Interviewer: The target is a DUF3942 family protein from the Bacillus cereus group.

Target sequence: MDEFQVKFAEKVKEVLGEDMDEKIIKEGHSTLISNYLSPIREKIGTVKKEEEYGFVITNWSSSIKINDTWLSTDTNVVDNSIRIVNHLENGTEEIDKIIVKNGKLFSEKQEKEFDTEMFKSYLKEIFNGILS

Starting minibinder: GIEKEIVKMIIEVLKKILKESNVKGEIRVEPHRNGDNIIFEVIIEFGPNKPIVISLSAPKDMSPEEIEKIMERFEERAEDIIEQFKQ

Predicted structure:
């Protein structure tokens, strides 16, 4: 982008700025989570025991449910955060909360910038029983 | 209280969106206390093992104006999510 394109876009965002963190969260979820999950869902395709399998992906949320294991990601409407949640029989466990810090996605648990490798590590942890 | 009122509003909004989109789904709303806020976990089950989660936080002492703004944001996000699910 040239210098004018950058300045014009930044000025528009400043003037209309109420949704800036919301856009960062939506784009972050899409790019770092949904785009990583989509090829996996496509590779799996259909399974014989469909009642034991669910894999839903949107720009704002995702849900992977295999047998008794259920991991979800969702975006909070009000505080503009991404929750990564492990659903257990006796309750839910928030694995991480991803916030917007200085215009970037920041993991509260790991205390550093959130990326797809971090999300992949959560998938490995939660679905370890299948991956072993 | 206001918690129950918001739960009813969430369900009403979602029923409207699902009907307009010709999408079947079961709705559950689970409010949880988190300090001075209430977190509403909204779960839409589109079929066996096909849940989607939406969350929102609300202060316990919300004004009607704050409630209206929150519900407008929720409706927009729910519409976008349900439209993407149809794909």
């Amino acid at each position: 982008m040239d210098e004018f394109q950058v300045k014009f876009a930044e000025k528009v965002k400043e003037v209309l700025g109420e949704d800036m963190d919301e856009k960062i969260i939506k784009e972050g979820h899409s790019t770092l989570i949904s785009n990583y999950l989509s090829p996996i869902r496509e590779k799996i395709g259909t399974v014989k025991k469909e009642e034991e399998y669910g894999f839903v992906i949107t720009n704002w949320s995702s849900s992977i449910k295999i047998n008794d294991t259920w991991l979800s990601t969702d975006t909070n409407v009000v505080d503009n955060s991404i929750r990564i949640v492990n659903h257990l029989e006796n309750g839910t466990e928030e694995i991480d909360k991803i916030i917007v810090k200085n215009g970037k996605l920041f993991s509260e648990k790991q205390e550093k910038e959130f990326d797809t490798e971090m999300f992949k590590s959560y998938l490995k942890e939660i679905f370890n029983g299948i991956l072993s | 209280g206001i918690e129950k009122e918001i739960v009813k509003m969430i369900i009403e909004v979602l029923k409207k969106i699902l009907k307009e989109s010709n999408v079947k789904g079961e709705i559950r709303v689970e409010p949880h206390r988190n300090g001075d806020n209430i977190i509403f976990e909204v779960i839409i089950e589109f079929g066996p093992n096909k849940p989607i989660v939406i969350s929102l936080s609300a202060p316990k002492d919300m004004s009607p104006e704050e409630i209206e703004k929150i519900m407008e944001r929720f409706e927009e996000r729910a519409e976008d999510i349900i439209e993407q699910f149809k794909q």

Designer: All structures and binding effects here are computed predictions, so experiments might show something different.

Interviewer: The first trial makes L56Y and Q84E in the binder. What happens?

Designer: The variant is predicted to bind far more weakly. Binder Leu56 originally rests on target Val77, and binder Gln84 on target Thr58 and Asn59. The variant has no reliable placement, so the cause is unclear.

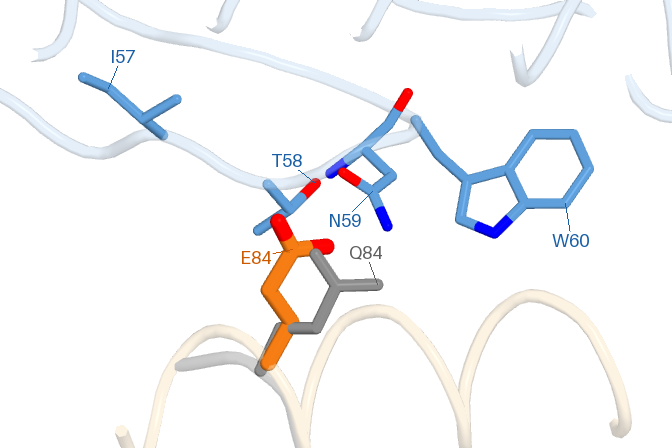
Q84E overlaid on the earlier pose near target Thr58 and Asn59, with the old side chain gray, the new orange and target residues blue. Throughout, dashed lines are the polar contacts of just the one model drawn; the text follows the consensus of the predictions, so the two can differ.

Interviewer: What about S57N with I70V?

Designer: Predicted binding is much weaker, again without a dependable pose. In the template, our best design so far, Ser57 hydrogen-bonds to target Asn76 and Ile70 touches target Val78. Lengthening one or shortening the other could spoil that fit.

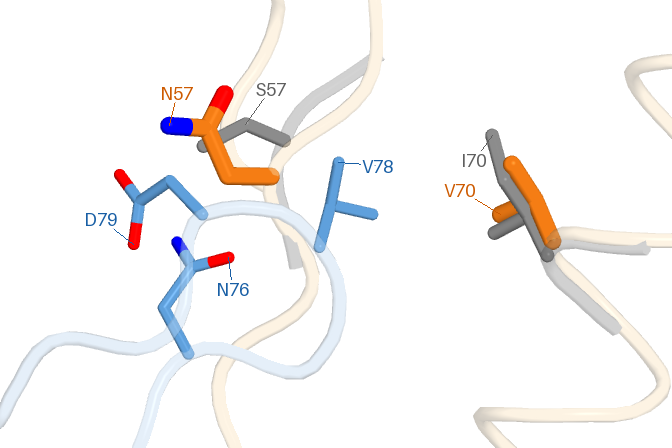
S57N and I70V overlaid on the earlier pose, near target Asn76 and Val78.

Interviewer: And N49D with I52Y?

Designer: This is also predicted to bind far more weakly. The template's Asn49 hydrogen-bonds to target Lys65 and the Glu51 backbone, while its Ile52 meets target Val56. Added charge or bulk may interfere, but the new pose is too uncertain to tell.

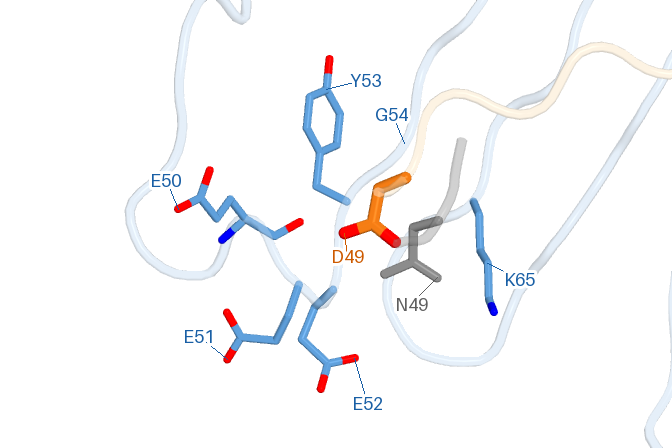
N49D near target Glu51 and Lys65.

Interviewer: Next come E41Q, L56T and Q84K.

Designer: Together they give much weaker predicted binding. Binder position 41 loses its salt bridge to target Arg83, Thr56 only grazes target Val77, and Lys84 gives up the hydrogen bond to target Asn59's backbone. Any of these losses could contribute.

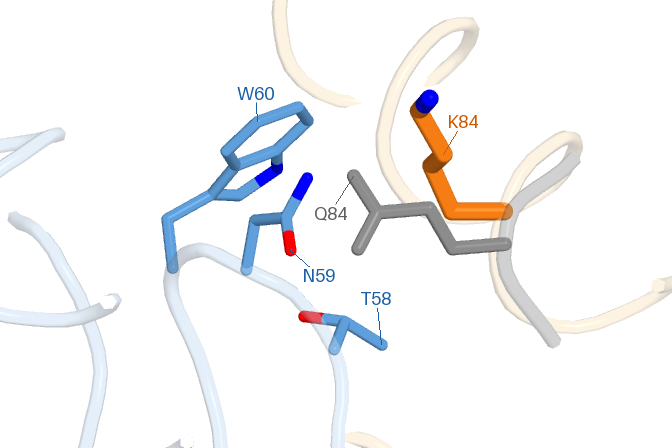
Q84K near target Thr58, Asn59 and Trp60.

Interviewer: Suppose the binder takes R77E and D80K.

Designer: It is predicted to bind more weakly. Its Arg77 and Asp80 originally pair with target Glu22 and Lys26. Reversing them puts like charges together at both sites and removes hydrogen bonds to target Thr75 and Trp60. A new bridge from binder Glu77 to target Lys26 apparently cannot compensate.

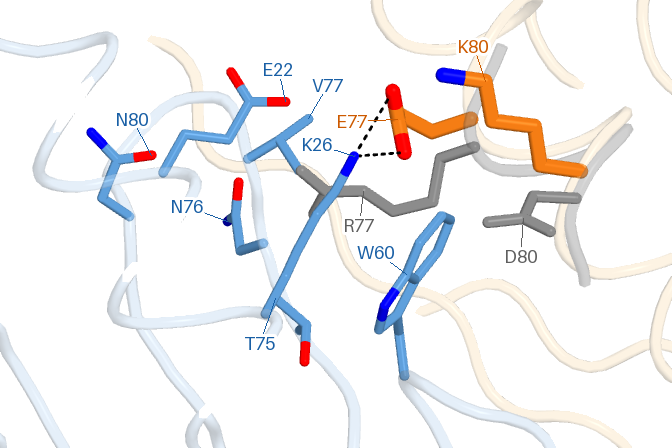
R77E and D80K near target Glu22, Lys26 and Trp60.

Interviewer: How do S55Q and Q84A fare?

Designer: Predicted binding weakens sharply, and no convincing pose emerges. The template's Ser55 hydrogen-bonds to target Asp74 and pairs backbones with target Val77, where glutamine may be too long. Alanine at binder position 84 also offers less surface to target Thr58 and Asn59.

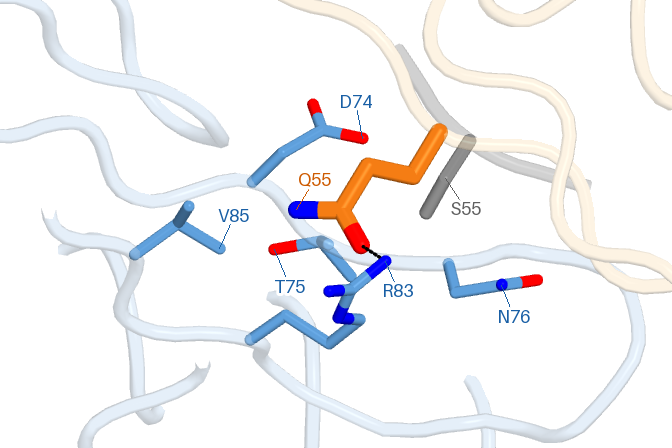
S55Q near target Asp74 and Arg83.

Interviewer: What does V53Y do alone?

Designer: It is predicted to make binding much weaker. Binder Val53 touches target Asp74, and tyrosine reaches further, to Ser72, Arg83, Val85 and His87. Yet binder Ser55 loses its backbone bond to target Val77, so the ring may displace the strand.

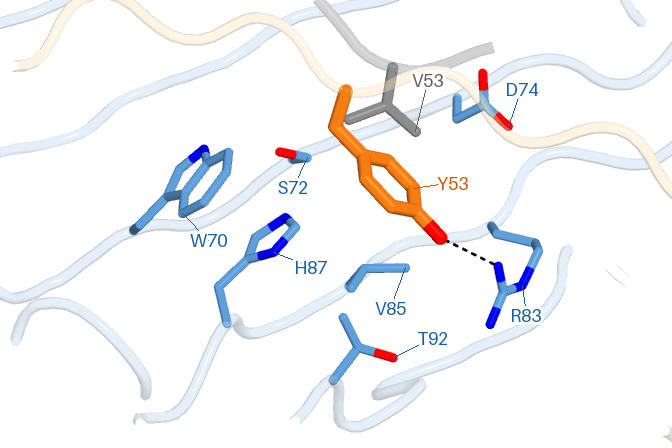
V53Y among target Ser72, Asp74, Arg83, Val85 and His87.

Interviewer: And E41K with K50H?

Designer: The pair is predicted to bind more weakly. Binder His50 keeps lysine's contact with target Val56 and adds Gly54. Binder Lys41, however, hardly reaches the target, and the lost bridge to target Arg83 is a plausible cost.

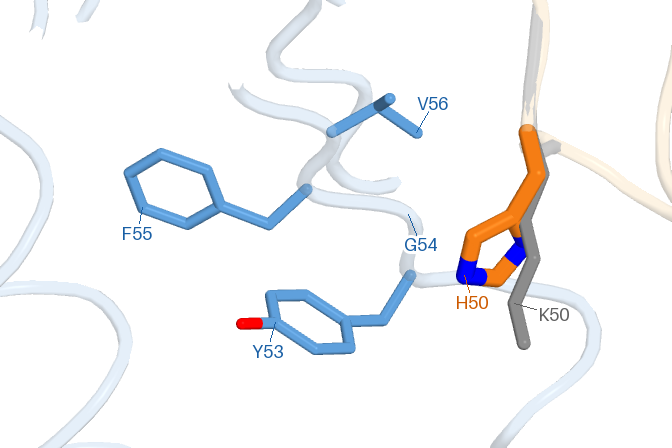
K50H near target Gly54 and Val56.

Interviewer: Now P51M, L56F and Q84E.

Designer: This variant is predicted to bind more tightly and becomes the template. Binder Met51 keeps proline's contact with target Trp70 and adds Lys65, though a backbone bond to Ser63 goes. Binder Phe56 covers target Val78 as well as Val77, and binder Glu84 preserves glutamine's contacts. Broader nonpolar packing may explain the gain, though no edit is isolated.

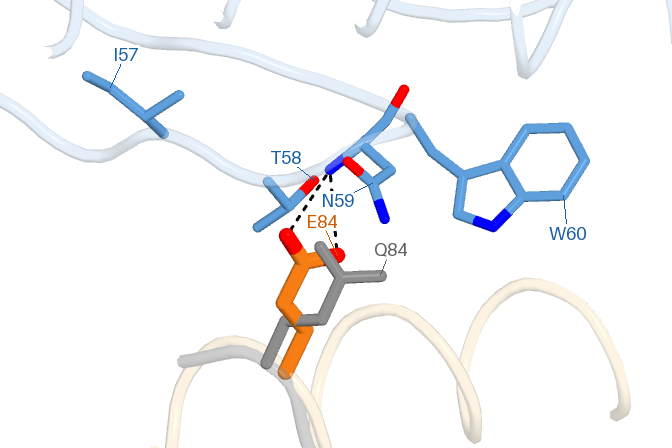
Q84E beside target Thr58 and Asn59.

Interviewer: What follows from I39L?

Designer: Tighter predicted binding, so it joins the template. Binder Ile39 has no lasting target contact, whereas leucine lies against target Arg83. Branching further from the backbone probably helps it reach.

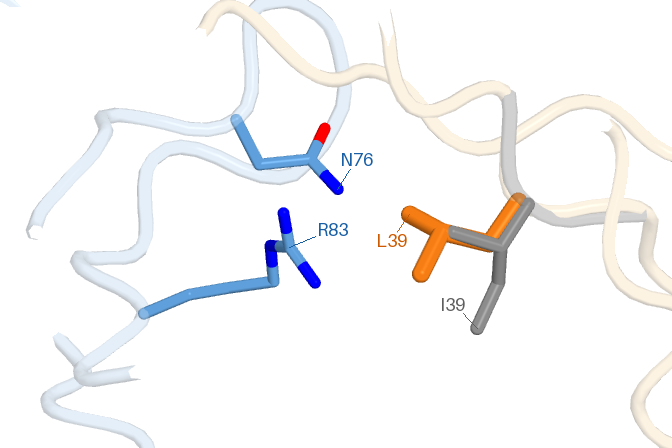
I39L near target Asn76 and Arg83.

Interviewer: The next trial combines I54R, F56Q and R73W.

Designer: It is predicted to bind far more weakly, with no trustworthy pose. The edits remove binder Phe56's hydrophobic ring and binder Arg73's charge, which pairs with target Asp19 and Glu22. Binder Ile54 scarcely touches the target, so arginine there might instead disturb the fold.

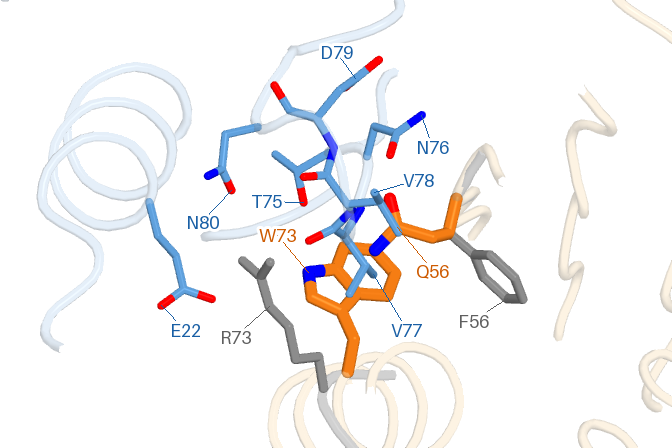
R73W and F56Q overlaid on the earlier pose, near target Glu22, Val77 and Val78.

Interviewer: What about N34E with D80E?

Designer: Predicted binding is about the same, and the template stays. Binder position 34 makes no steady contact either way. Binder Asp80 only brushes target Trp60, while glutamate hydrogen-bonds to it and bridges to Lys26. Binder Arg77 loses its bond to target Thr75's backbone, perhaps offsetting that.

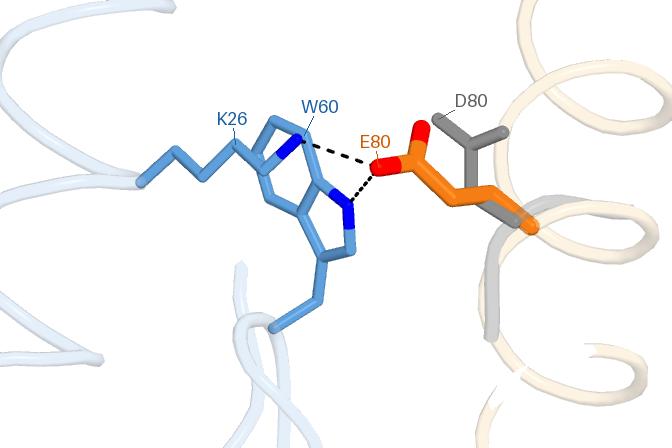
D80E near target Lys26 and Trp60.

Interviewer: And I2L?

Designer: Predicted binding is essentially unchanged, so the edit is dropped. Neither side chain, in the binder's first helix, steadily touches the target.

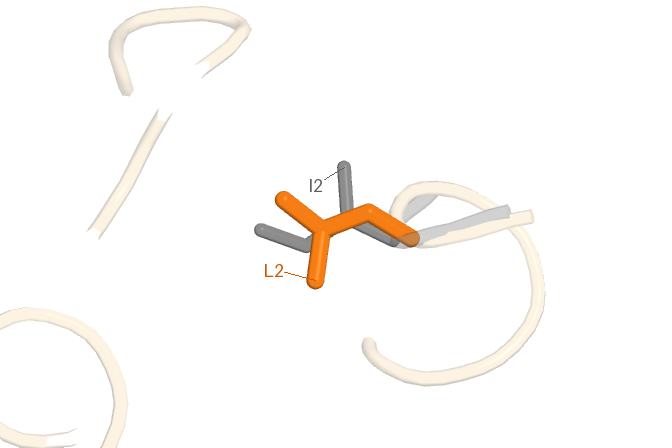
I2L, with no target residue close enough to draw.

Interviewer: What if N34E comes with E41R?

Designer: That design is predicted to bind more tightly, and both edits enter the template. Binder Arg41 trades glutamate's bridge to target Arg83 for one to Glu94, hydrogen-bonds to Thr92 and lies on Val85. Binder Glu34 now takes over target Arg83, despite nearby acidic Asp79 and Glu94, while binder Leu39 loses its packing there. The edits may cooperate, since Glu34 finds no partner when tried alongside the binder's original Glu41.

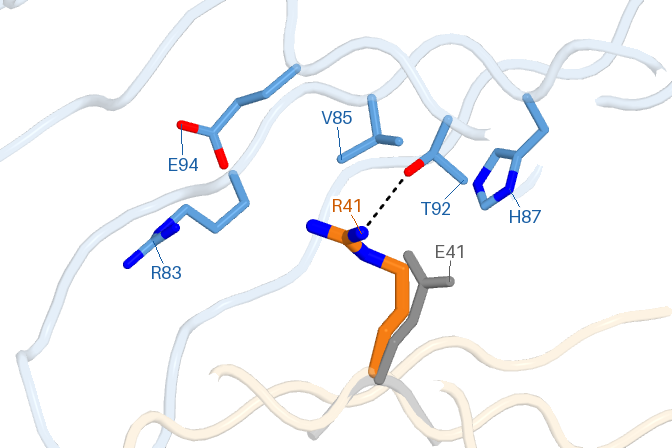
E41R near target Arg83, Val85, Thr92 and Glu94.

Interviewer: Then R41K, P48M and V53L?

Designer: Binding is predicted to be much weaker. Binder Lys41 keeps the bond to target Thr92 but loses Glu94 and sits near positively charged Arg83, which binder Glu34 no longer bridges. Binder Leu53 retains target Ser72 but loses Asp74, and binder Met48 touches target Glu51 as proline does. The broken charge network is one likely contributor.

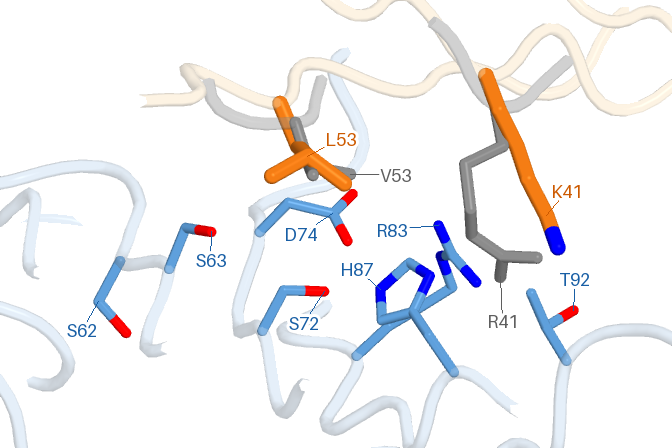
V53L and R41K near target Ser72, Asp74, Arg83 and Thr92.

Interviewer: How about L39I with R73P?

Designer: They are predicted to weaken binding. Binder position 39 has only marginal contacts with either residue. Binder Pro73 touches target Val77 but gives up the bridge that arginine now makes to target Glu18. Lacking a backbone NH, proline may also distort the helix.

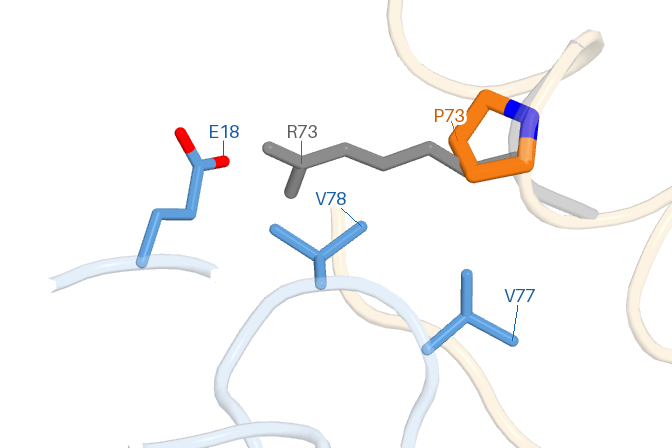
R73P near target Glu18 and Val77.

Interviewer: And M51H, F56Y and E84L?

Designer: This one is predicted to bind more weakly. Binder His51 still meets target Trp70, but binder Tyr56 keeps only Val78 of the target's valine pair. Binder Leu84 moves from target Thr58 and Asn59 to Trp60. Backbone bonds from binder Ser55 and Ser57 also disappear, suggesting a shifted strand.

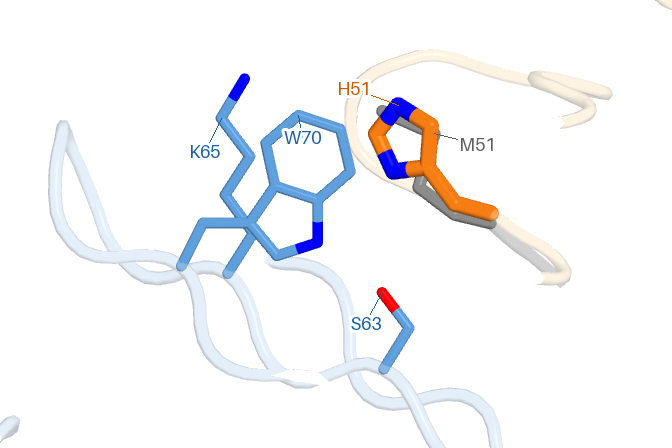
M51H near target Lys65 and Trp70.

Interviewer: What does S55T do?

Designer: It is predicted to bind far more weakly, from just one added methyl group. Binder Thr55 keeps serine's bonds to target Asp74 and gains one to Arg83, but loses the backbone pairing with Val77. Binder Glu34's bridge to target Arg83 goes too. The site seems too snug for a branched side chain.

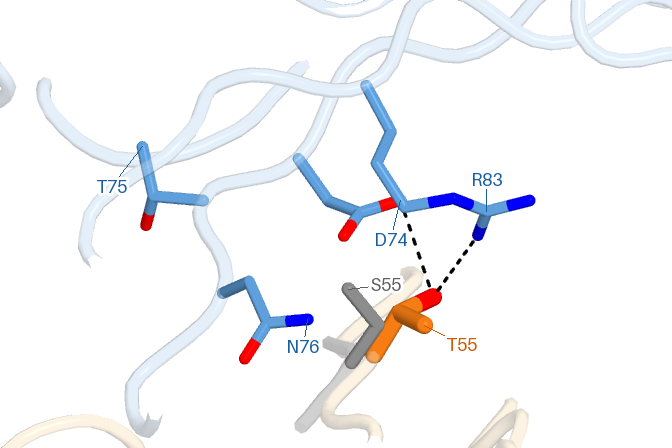
S55T near target Asp74 and Arg83.

Interviewer: Which design comes out best overall?

Designer: The one carrying N34E, I39L, E41R, P51M, L56F and Q84E. It has a confidently modelled interface and is predicted to bind far more tightly than the start.

Final sequence: GIEKEIVKMIIEVLKKILKESNVKGEIRVEPHREGDNILFRVIIEFGPNKMIVISFSAPKDMSPEEIEKIMERFEERAEDIIEEFKQ

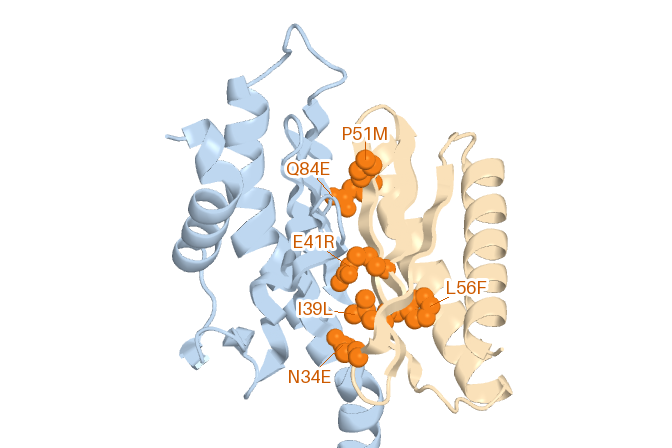
The final complex, with the target pale blue, the binder pale orange and side chains that differ from the start as orange spheres.

Interviewer: So what does this target want from a binder?

Designer: The predictions favor a binder strand held close to target Asp74 through Val77, with small, polar Ser55 and Ser57 supplying hydrogen bonds and compact Val53 alongside. Around it they favor nonpolar packing: binder Phe56 and Ile70 at the target's Val77 and Val78 patch, Ile43 and Met51 on target Trp70, and Ile81 on target Trp60. Leucine is preferred at binder position 39, though its contact fades.

They also favor matched charges, with binder Glu34 facing target Arg83, Arg41 reaching target Glu94, and Arg73 and Arg77 meeting target Glu18 and Glu22. Polar Asn49 and Glu84 on the binder hydrogen-bond to the backbones of target Glu51 and Asn59.

The clearest things to avoid are threonine at binder position 55 and tyrosine at 53, each predicted to weaken binding greatly despite new contacts, perhaps by disrupting backbone pairing. Lysine at 41, polar residues at 56, proline at 73 and reversed charges at 77 and 80 also look unfavorable, though that evidence comes only from combined edits.